Interviewer: The chemical problem is how to cover greasy side chains on a protein surface while accommodating the charges beside them. Our target is the catalytic domain protein of a D-isomer specific 2-hydroxyacid dehydrogenase from Rhabditida.

The target sequence is: MMRIFATSSVHRLFTSSGNYDLTMKIGKVLIADDIEKECVDLLHSNGIEVTVKTRQSKDELKVSLADHDAVIVRSATKITSELIGAGAAGRLKLIGRAGTGVDNIDVEAATANRVLVMNTPR

The starting 94-residue minibinder is: SSLEEIREEFEELLEEAFKDQDKLSLEDAFELIKALIEGIAEEAGISKSIVPEMIPIVFFILFSNADEDGDYEYTKEQLQNFADQLEEFVESNQ

Co-folded model of the target and the binder:
Amino acid sequence: MMRIFATSSVHRLFTSSGNYDLTMKIGKVLIADDIEKECVDLLHSNGIEVTVKTRQSKDELKVSLADHDAVIVRSATKITSELIGAGAAGRLKLIGRAGTGVDNIDVEAATANRVLVMNTPR
Amino acid sequence: SSLEEIREEFEELLEEAFKDQDKLSLEDAFELIKALIEGIAEEAGISKSIVPEMIPIVFFILFSNADEDGDYEYTKEQLQNFADQLEEFVESNQ
Repeated sequence: MMRIFATSSVHRLFTSSGNYDLTMKIGKVLIADDIEKECVDLLHSNGIEVTVKTRQSKDELKVSLADHDAVIVRSATKITSELIGAGAAGRLKLIGRAGTGVDNIDVEAATANRVLVMNTPR
Repeated sequence: SSLEEIREEFEELLEEAFKDQDKLSLEDAFELIKALIEGIAEEAGISKSIVPEMIPIVFFILFSNADEDGDYEYTKEQLQNFADQLEEFVESNQ
């Protein structure tokens, strides 16, 4: 008898309406914190353009966030309301945290700017 | 071992999900793929591994493939191929 694994309550998608915009397209991803090279390769093998820029200054991060459809962070990069505003004024539509929780991301600011936030299950 | 059992359970879930339809929505596809990854990680004992990084990546990949279908919908074969890719990825990173 096989167990079916249920969706974790800690794995969330954040939108202003509880639904994401189905017309949203992700073609270019920023990796702002160190993740395994194999995970970067997985994105590449699926036709996604990837930029790896870690330990960016606030001013550098504003520019790079505006130039990508989505960003992956861990805990080291703090995604403030100022950064979200800059990103959303450009191309930014999605923030993914490779980890549990979203305490380094201003979810209210993301919602106000129609930027989706997701994280990894606990 | 139990990894074969996890894949067999995933195939059963696919058969049930596609019983009365030819395509699944992005949300339904993501939930099935997420369940597969979590099952593999639990069974393989990968607690500190690459899996937390994979979840947002899988979601991004599903969004990027929407162009192919035009409607953010996925066939059983597409999900089986993606499952194959993810299993190979996890196994190569043991």

What kind of evidence do we have?

Designer: All structures and binding outcomes here are computed, not measured. Each substitution is in the binder, and each variant is built on and compared with the best design so far.

Interviewer: Take Q21E/K34E/I57V/F89V. Binder Ile57 rests on target Cys39, Leu42, Leu43 and Ile72, and binder Phe89 on target Glu38 and Leu42. Should this enhance or reduce affinity?

Designer: It is expected to enhance it, so all four carry forward. Val57 keeps both leucines, Val89 keeps its partners, and binder Ile61 gains target Leu43. Smaller side chains may let the helices settle together, though no substitution is isolated.

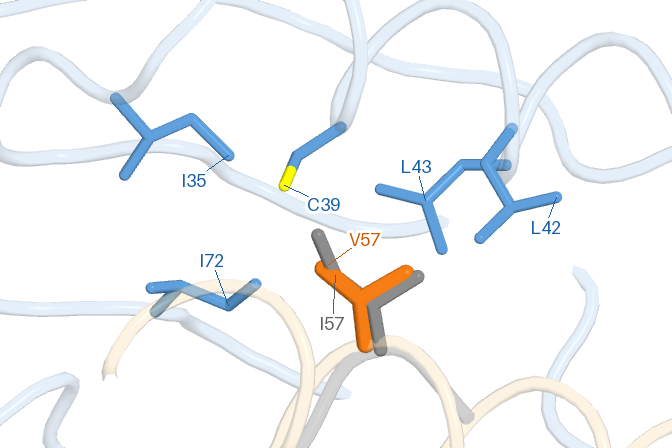
I57V beside target Cys39, Leu42, Leu43 and Ile72, with the old side chain gray, the new one orange and target residues blue. Throughout, dashed lines are the polar contacts of just the one model drawn; only those that persist from model to model count as bonds in the text.

Interviewer: In L13D/A35M/E43K/F59L, only Phe59 has steady partners, target Phe14, Leu94 and Met118. Is this better, worse or the same?

Designer: Worse, by prediction. Leu59 keeps target Met118 and finds Met2, but loses Phe14 and Leu94. An aromatic ring may fill this space better, although the other substitutions could disturb the binder's fold.

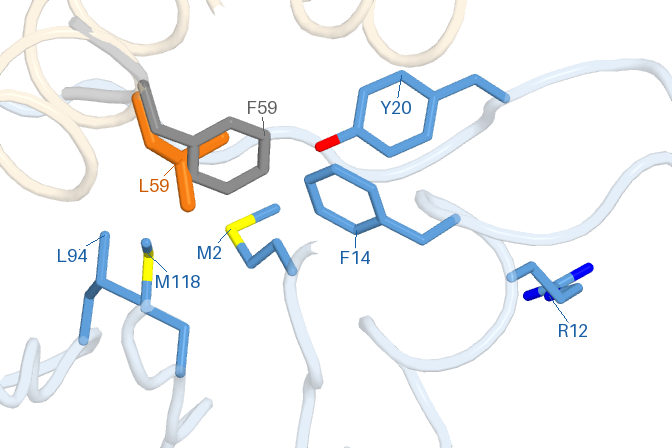
F59L with target Met2, Phe14, Leu94 and Met118.

Interviewer: Is I50K/D67M likely to harm binding? Ile50 lies against target Glu36 and Cys39, while Asp67 has no steady partner.

Designer: Yes, it is predicted to be very harmful. Lys50 retains only target Glu36, without a salt bridge, and Met67 grazes target Thr23. Position 50 may need nonpolar packing more than a complementary charge.

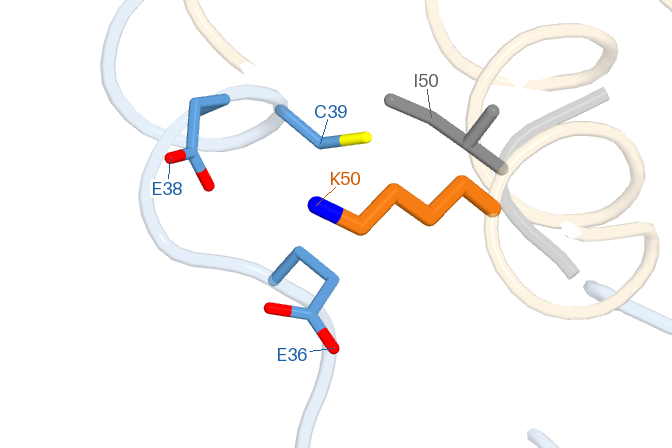
I50K with target Glu36, Glu38 and Cys39.

Interviewer: In F10W/E27W/E43M/Y72M, only Tyr72 starts in steady contact, touching target Leu22 and hydrogen bonding to the Met24 backbone. Gain or loss?

Designer: A predicted loss. Trp27 reaches target Leu13, while Met72 keeps Leu22 but drops the hydrogen bond. These contacts don't single out a cause.

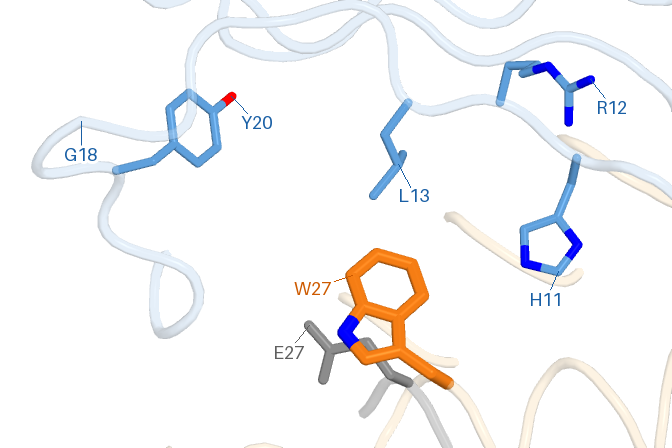
E27W near target His11, Leu13 and Tyr20.

Interviewer: Consider E38A/E53R/F63L/Y72L. Binder Glu53 forms a salt bridge with target Arg74 and a hydrogen bond with the Glu36 backbone, close to that residue's negative charge. Binder Phe63 touches target Met24, Ile26 and Leu94. Enhancing or reducing?

Designer: It is expected to be neither, and is not kept. Arg53 pairs with target Glu36 but sits near Arg74, plausibly trading one attraction and repulsion for another. Leu63 keeps only target Ile26, and Leu72 loses its predecessor's hydrogen bond, so that bond seems dispensable here.

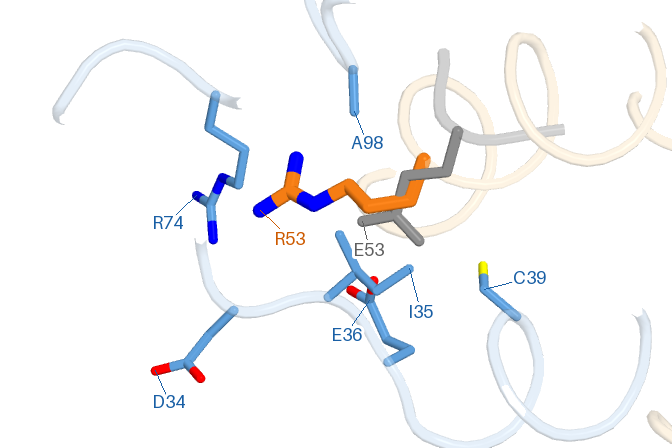
E53R with target Ile35, Glu36 and Arg74.

Interviewer: How does E34V/P52L/Q85L/N93K compare? Pro52's backbone hydrogen bonds to target Thr120, and Gln85 bonds to target Asn46. Glu34 and Asn93 make only glancing contacts.

Designer: It is predicted to be worse. Both hydrogen bonds go, while Lys93 gains salt bridges with target Glu36 and Glu38. Exposed ion pairs compete with water, so they may not repay those losses.

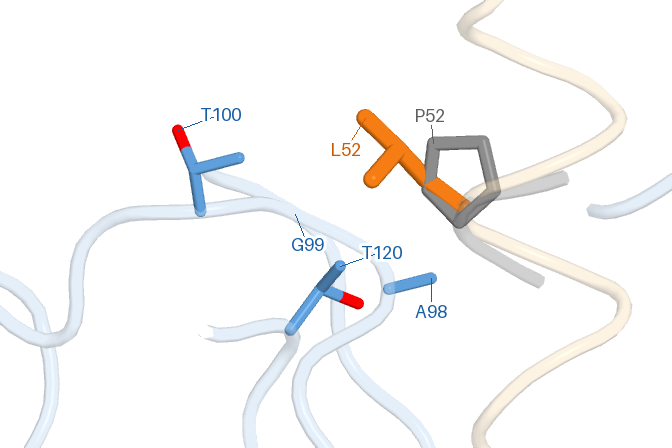
P52L near target Gly99 and Thr120.

Interviewer: Would V57T/I61V hurt? Both old side chains touch target Leu42 and Leu43, and Ile61 also reaches Asn46.

Designer: Yes, it is likely harmful in the model. Thr57 keeps the leucines and adds target Cys39, but brings a hydroxyl into greasy surroundings. The shorter Val61 loses both leucines. Either could account for the decline.

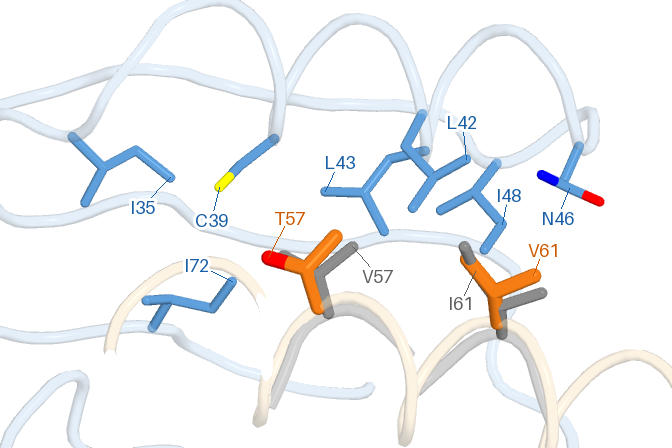
V57T/I61V with target Cys39, Leu42, Leu43 and Asn46.

Interviewer: E53V/V89Y replaces the partner of target Arg74, along with a valine lying on target Glu38 and Leu42. Gain or loss?

Designer: A computed loss. Val53 still touches target Ile35, Cys39 and Ala98 but makes no salt bridge or hydrogen bond, and Tyr89 loses target Leu42. Position 53 may need a charge that can pair with one of its neighbours.

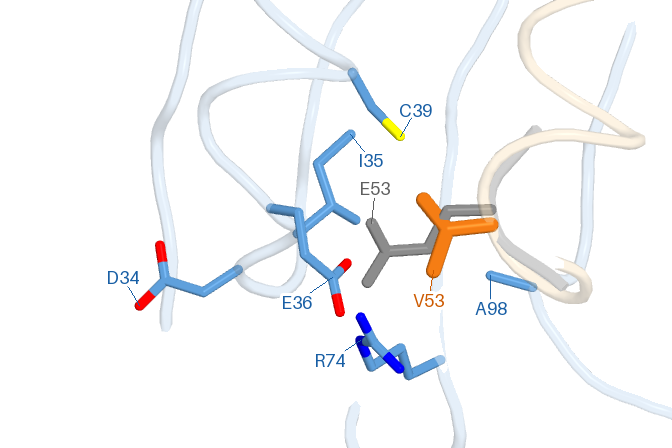
E53V with target Ile35, Glu36, Cys39 and Arg74.

Interviewer: Now L13F/S49D/P56A/D67M. Ser49 hydrogen bonds to target Glu36, Pro56 sits on target Gly96, Ala98 and Met118, and the other two lack steady partners. What is expected for affinity?

Designer: It is expected to rise, and all four are kept. The binder shifts, with Ala56 meeting target Ala98 and Thr120, and Asp49 losing the hydrogen bond. Met67 lies on target Leu22 and Met24, bonding backbone to backbone with the latter. D67M also appears in the much poorer I50K/D67M, so any benefit probably depends on context, perhaps on replacing the rigid proline within the helix.

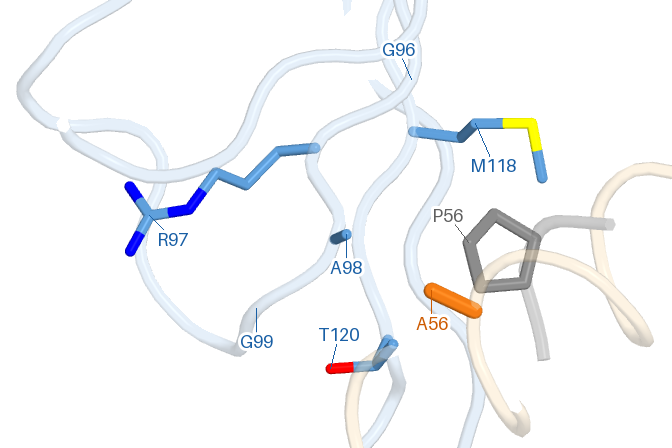
P56A with target Gly96, Ala98, Met118 and Thr120.

Interviewer: Is E53Q/I61G/Y72F/F82L better, worse or the same? Glu53 pairs with target Arg74, Ile61 covers target Leu42 and Leu43, Tyr72 touches target Phe14 and Tyr20, and Phe82 grazes target Asn46.

Designer: Far worse by prediction, with no reliable placement of the binder, so new contacts can't be read. Glutamine removes a charge, while glycine removes packing and tends to destabilize helices. Both are plausible contributors.

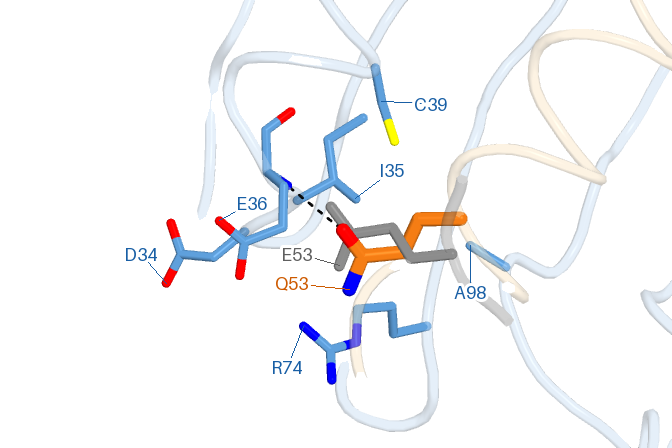
The E53Q site with target Ile35, Glu36 and Arg74.

Interviewer: E53D/I55V shortens that same acid and an isoleucine that just brushes target Thr120. Is harm likely?

Designer: No, it is modelled as neutral, and the best design so far stands. Asp53 loses the backbone hydrogen bond but keeps the salt bridge with target Arg74, suggesting that pairing matters more than length. Val55 has no steady partner.

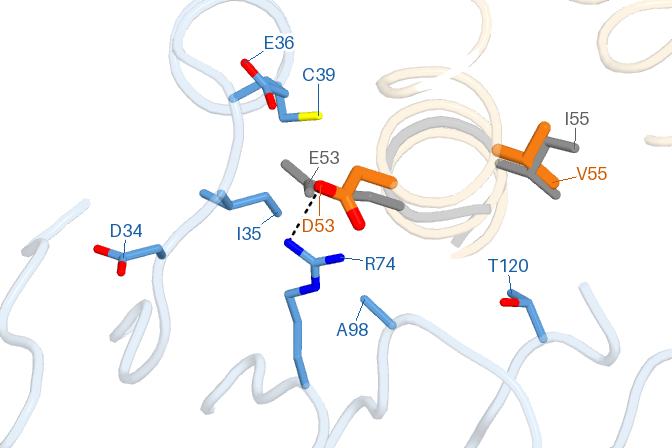
E53D/I55V with target Glu36, Arg74 and Thr120.

Interviewer: What about F30I/F60L/M67L/E68L? Phe30 touches target Pro121, and Phe60 nestles among target residues including Val29, Leu43, Ile72, Leu94 and Met118. Met67 and Glu68 both bond to target Met24 through their backbones, and Glu68 pairs with target Lys25.

Designer: It is a predicted loss. The binder shifts, Ile30 moves to target His11, and Leu60 loses target Leu43 and Met118. The backbone bonds and salt bridge disappear too. A less filled pocket and a loosened edge may both contribute.

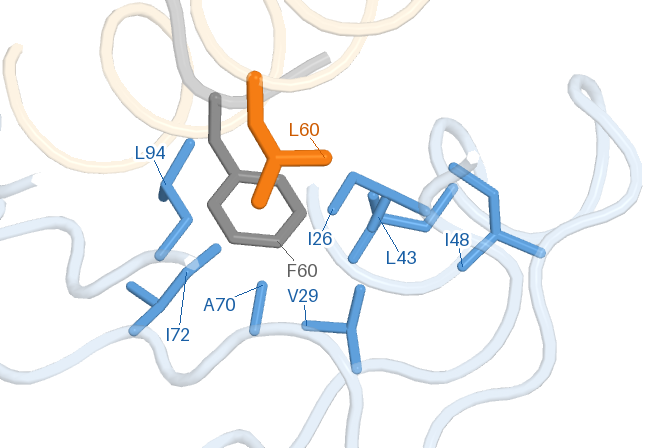
F60L among target Val29, Leu43, Ile72 and Leu94.

Interviewer: In M54F/Y72W, Met54 touches target Glu38, while Tyr72 touches target Phe14 and Tyr20 and bonds to the Leu22 backbone. Enhancing or reducing?

Designer: It is expected to reduce affinity greatly. The binder docks differently, with Phe54 against target Ile35, Glu36, Glu38 and Cys39, and Trp72 without a steady partner. The larger rings may not fit the previous arrangement.

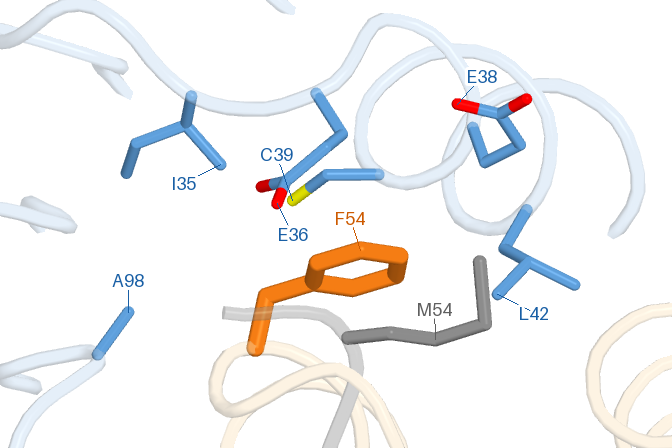
M54F with target Ile35, Glu36, Glu38 and Cys39.

Interviewer: And V57I/F63H? Val57 touches target Cys39 and Leu43, and Phe63 now meets target Ile4, Phe14, Leu116 and Met118.

Designer: The prediction is far worse. Ile57 regains its original partners, but His63 turns to target Tyr20 and Met24 as the binder shifts, and binder Met67 loses its backbone bond. Since leucine is tolerated at 63 in an earlier variant, histidine's polarity is a suspect, though Ile57 may share the blame.

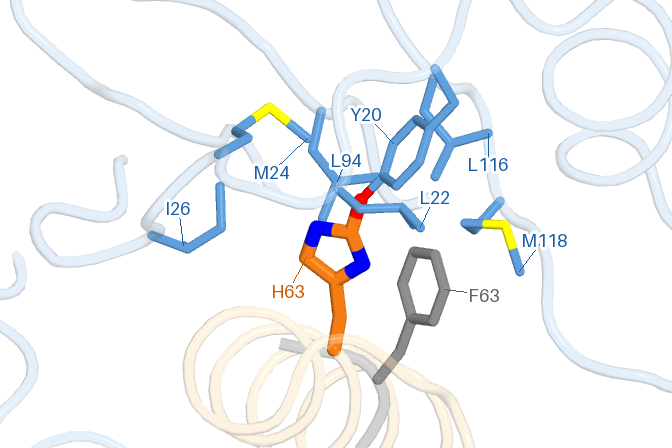
F63H with target Tyr20, Met24, Leu116 and Met118.

Interviewer: Would F30Y/E53K/F60L/L86P be harmful? The old residues engage target Pro121, Arg74, the pocket around Ile72, and Leu42, respectively.

Designer: Yes, severely in the prediction, which finds no dependable docking. Pro86 could break the binder's fourth helix, and Leu60 could underfill the pocket. Charge reversal at 53 is a less convincing explanation, given the earlier neutral variant with arginine.

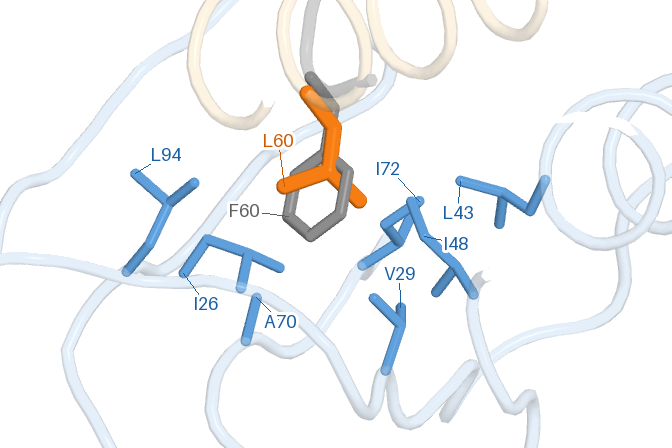
The F60L site with target Val29, Leu43, Ile72 and Leu94.

Interviewer: In N65S/N93G, Asn65 hydrogen bonds to target Asn46, and Asn93 to target Lys37 and Asp41. Gain or loss?

Designer: A large predicted loss. Those bonds vanish and the binder shifts, leaving Ser65 without a steady partner and Gly93 just brushing target Glu38. The amides may help hold the binder in register around the greasy centre.

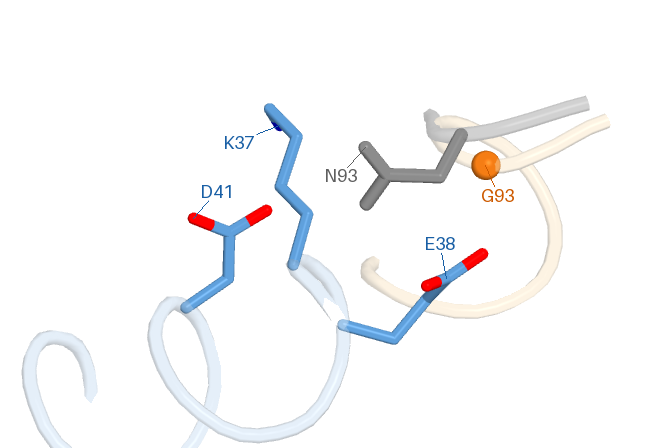
N93G with target Lys37, Glu38 and Asp41.

Interviewer: With S64V/L86I, Ser64 only skims target Ile26, and Leu86 rests on target Leu42. Enhancing or reducing?

Designer: It is expected to be enhancing, and both are kept. Val64 sits against target Ile26, Ile86 retains Leu42, and binder Gln85 gains a hydrogen bond to the target Ser45 backbone. Replacing a hydroxyl with nonpolar bulk probably suits Ile26, although the two substitutions aren't separated.

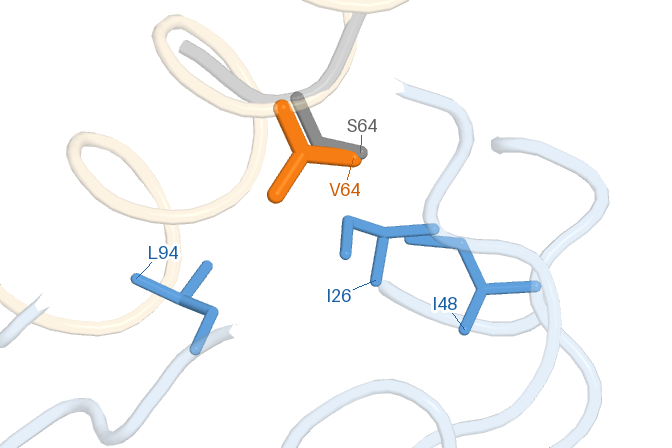
S64V with target Ile26, Ile48 and Leu94.

Interviewer: Which design is best overall?

Designer: That variant, which combines Q21E/K34E/I57V/F89V, L13F/S49D/P56A/D67M and S64V/L86I. It is predicted to bind far better than the start, with a confidently modelled interface.

Its sequence is: SSLEEIREEFEEFLEEAFKDEDKLSLEDAFELIEALIEGIAEEAGISKDIVPEMIAVVFFILFVNAMEDGDYEYTKEQLQNFADQIEEVVESNQ

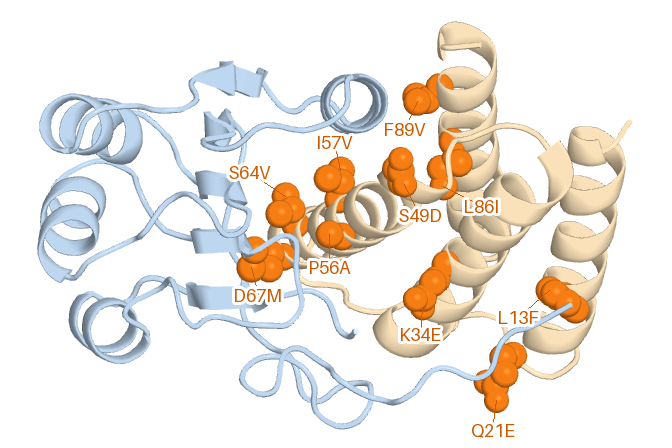
The final complex, with the target pale blue, the binder pale orange and side chains that differ from the start as orange spheres.

Interviewer: So what does this target want from a binder?

Designer: The predictions favor a nonpolar face on the binder's third helix. Phe60 fills the pocket around target Val29, Ile72 and Leu94, with Phe59 and Phe63 on target Met118. Ala56 and Val57 stay compact, Ile61 covers target Leu42 and Leu43, Val64 meets target Ile26, and Met67 lies along target Met24. From the fourth helix, Ile86 and Val89 also cover target Leu42.

At the rim, they favor nonpolar Ile50, a charged residue at 53 such as the glutamate paired with target Arg74, and amides at 65, 85 and 93 for target Asn46, Ser45 and Asp41. They disfavor polar groups in the greasy centre, shrinking Phe60 or Ile61, larger rings at 54 and 72, and introducing glycine or proline into helices. Most of these preferences are inferred from grouped substitutions, so the overall pattern is firmer than any single position.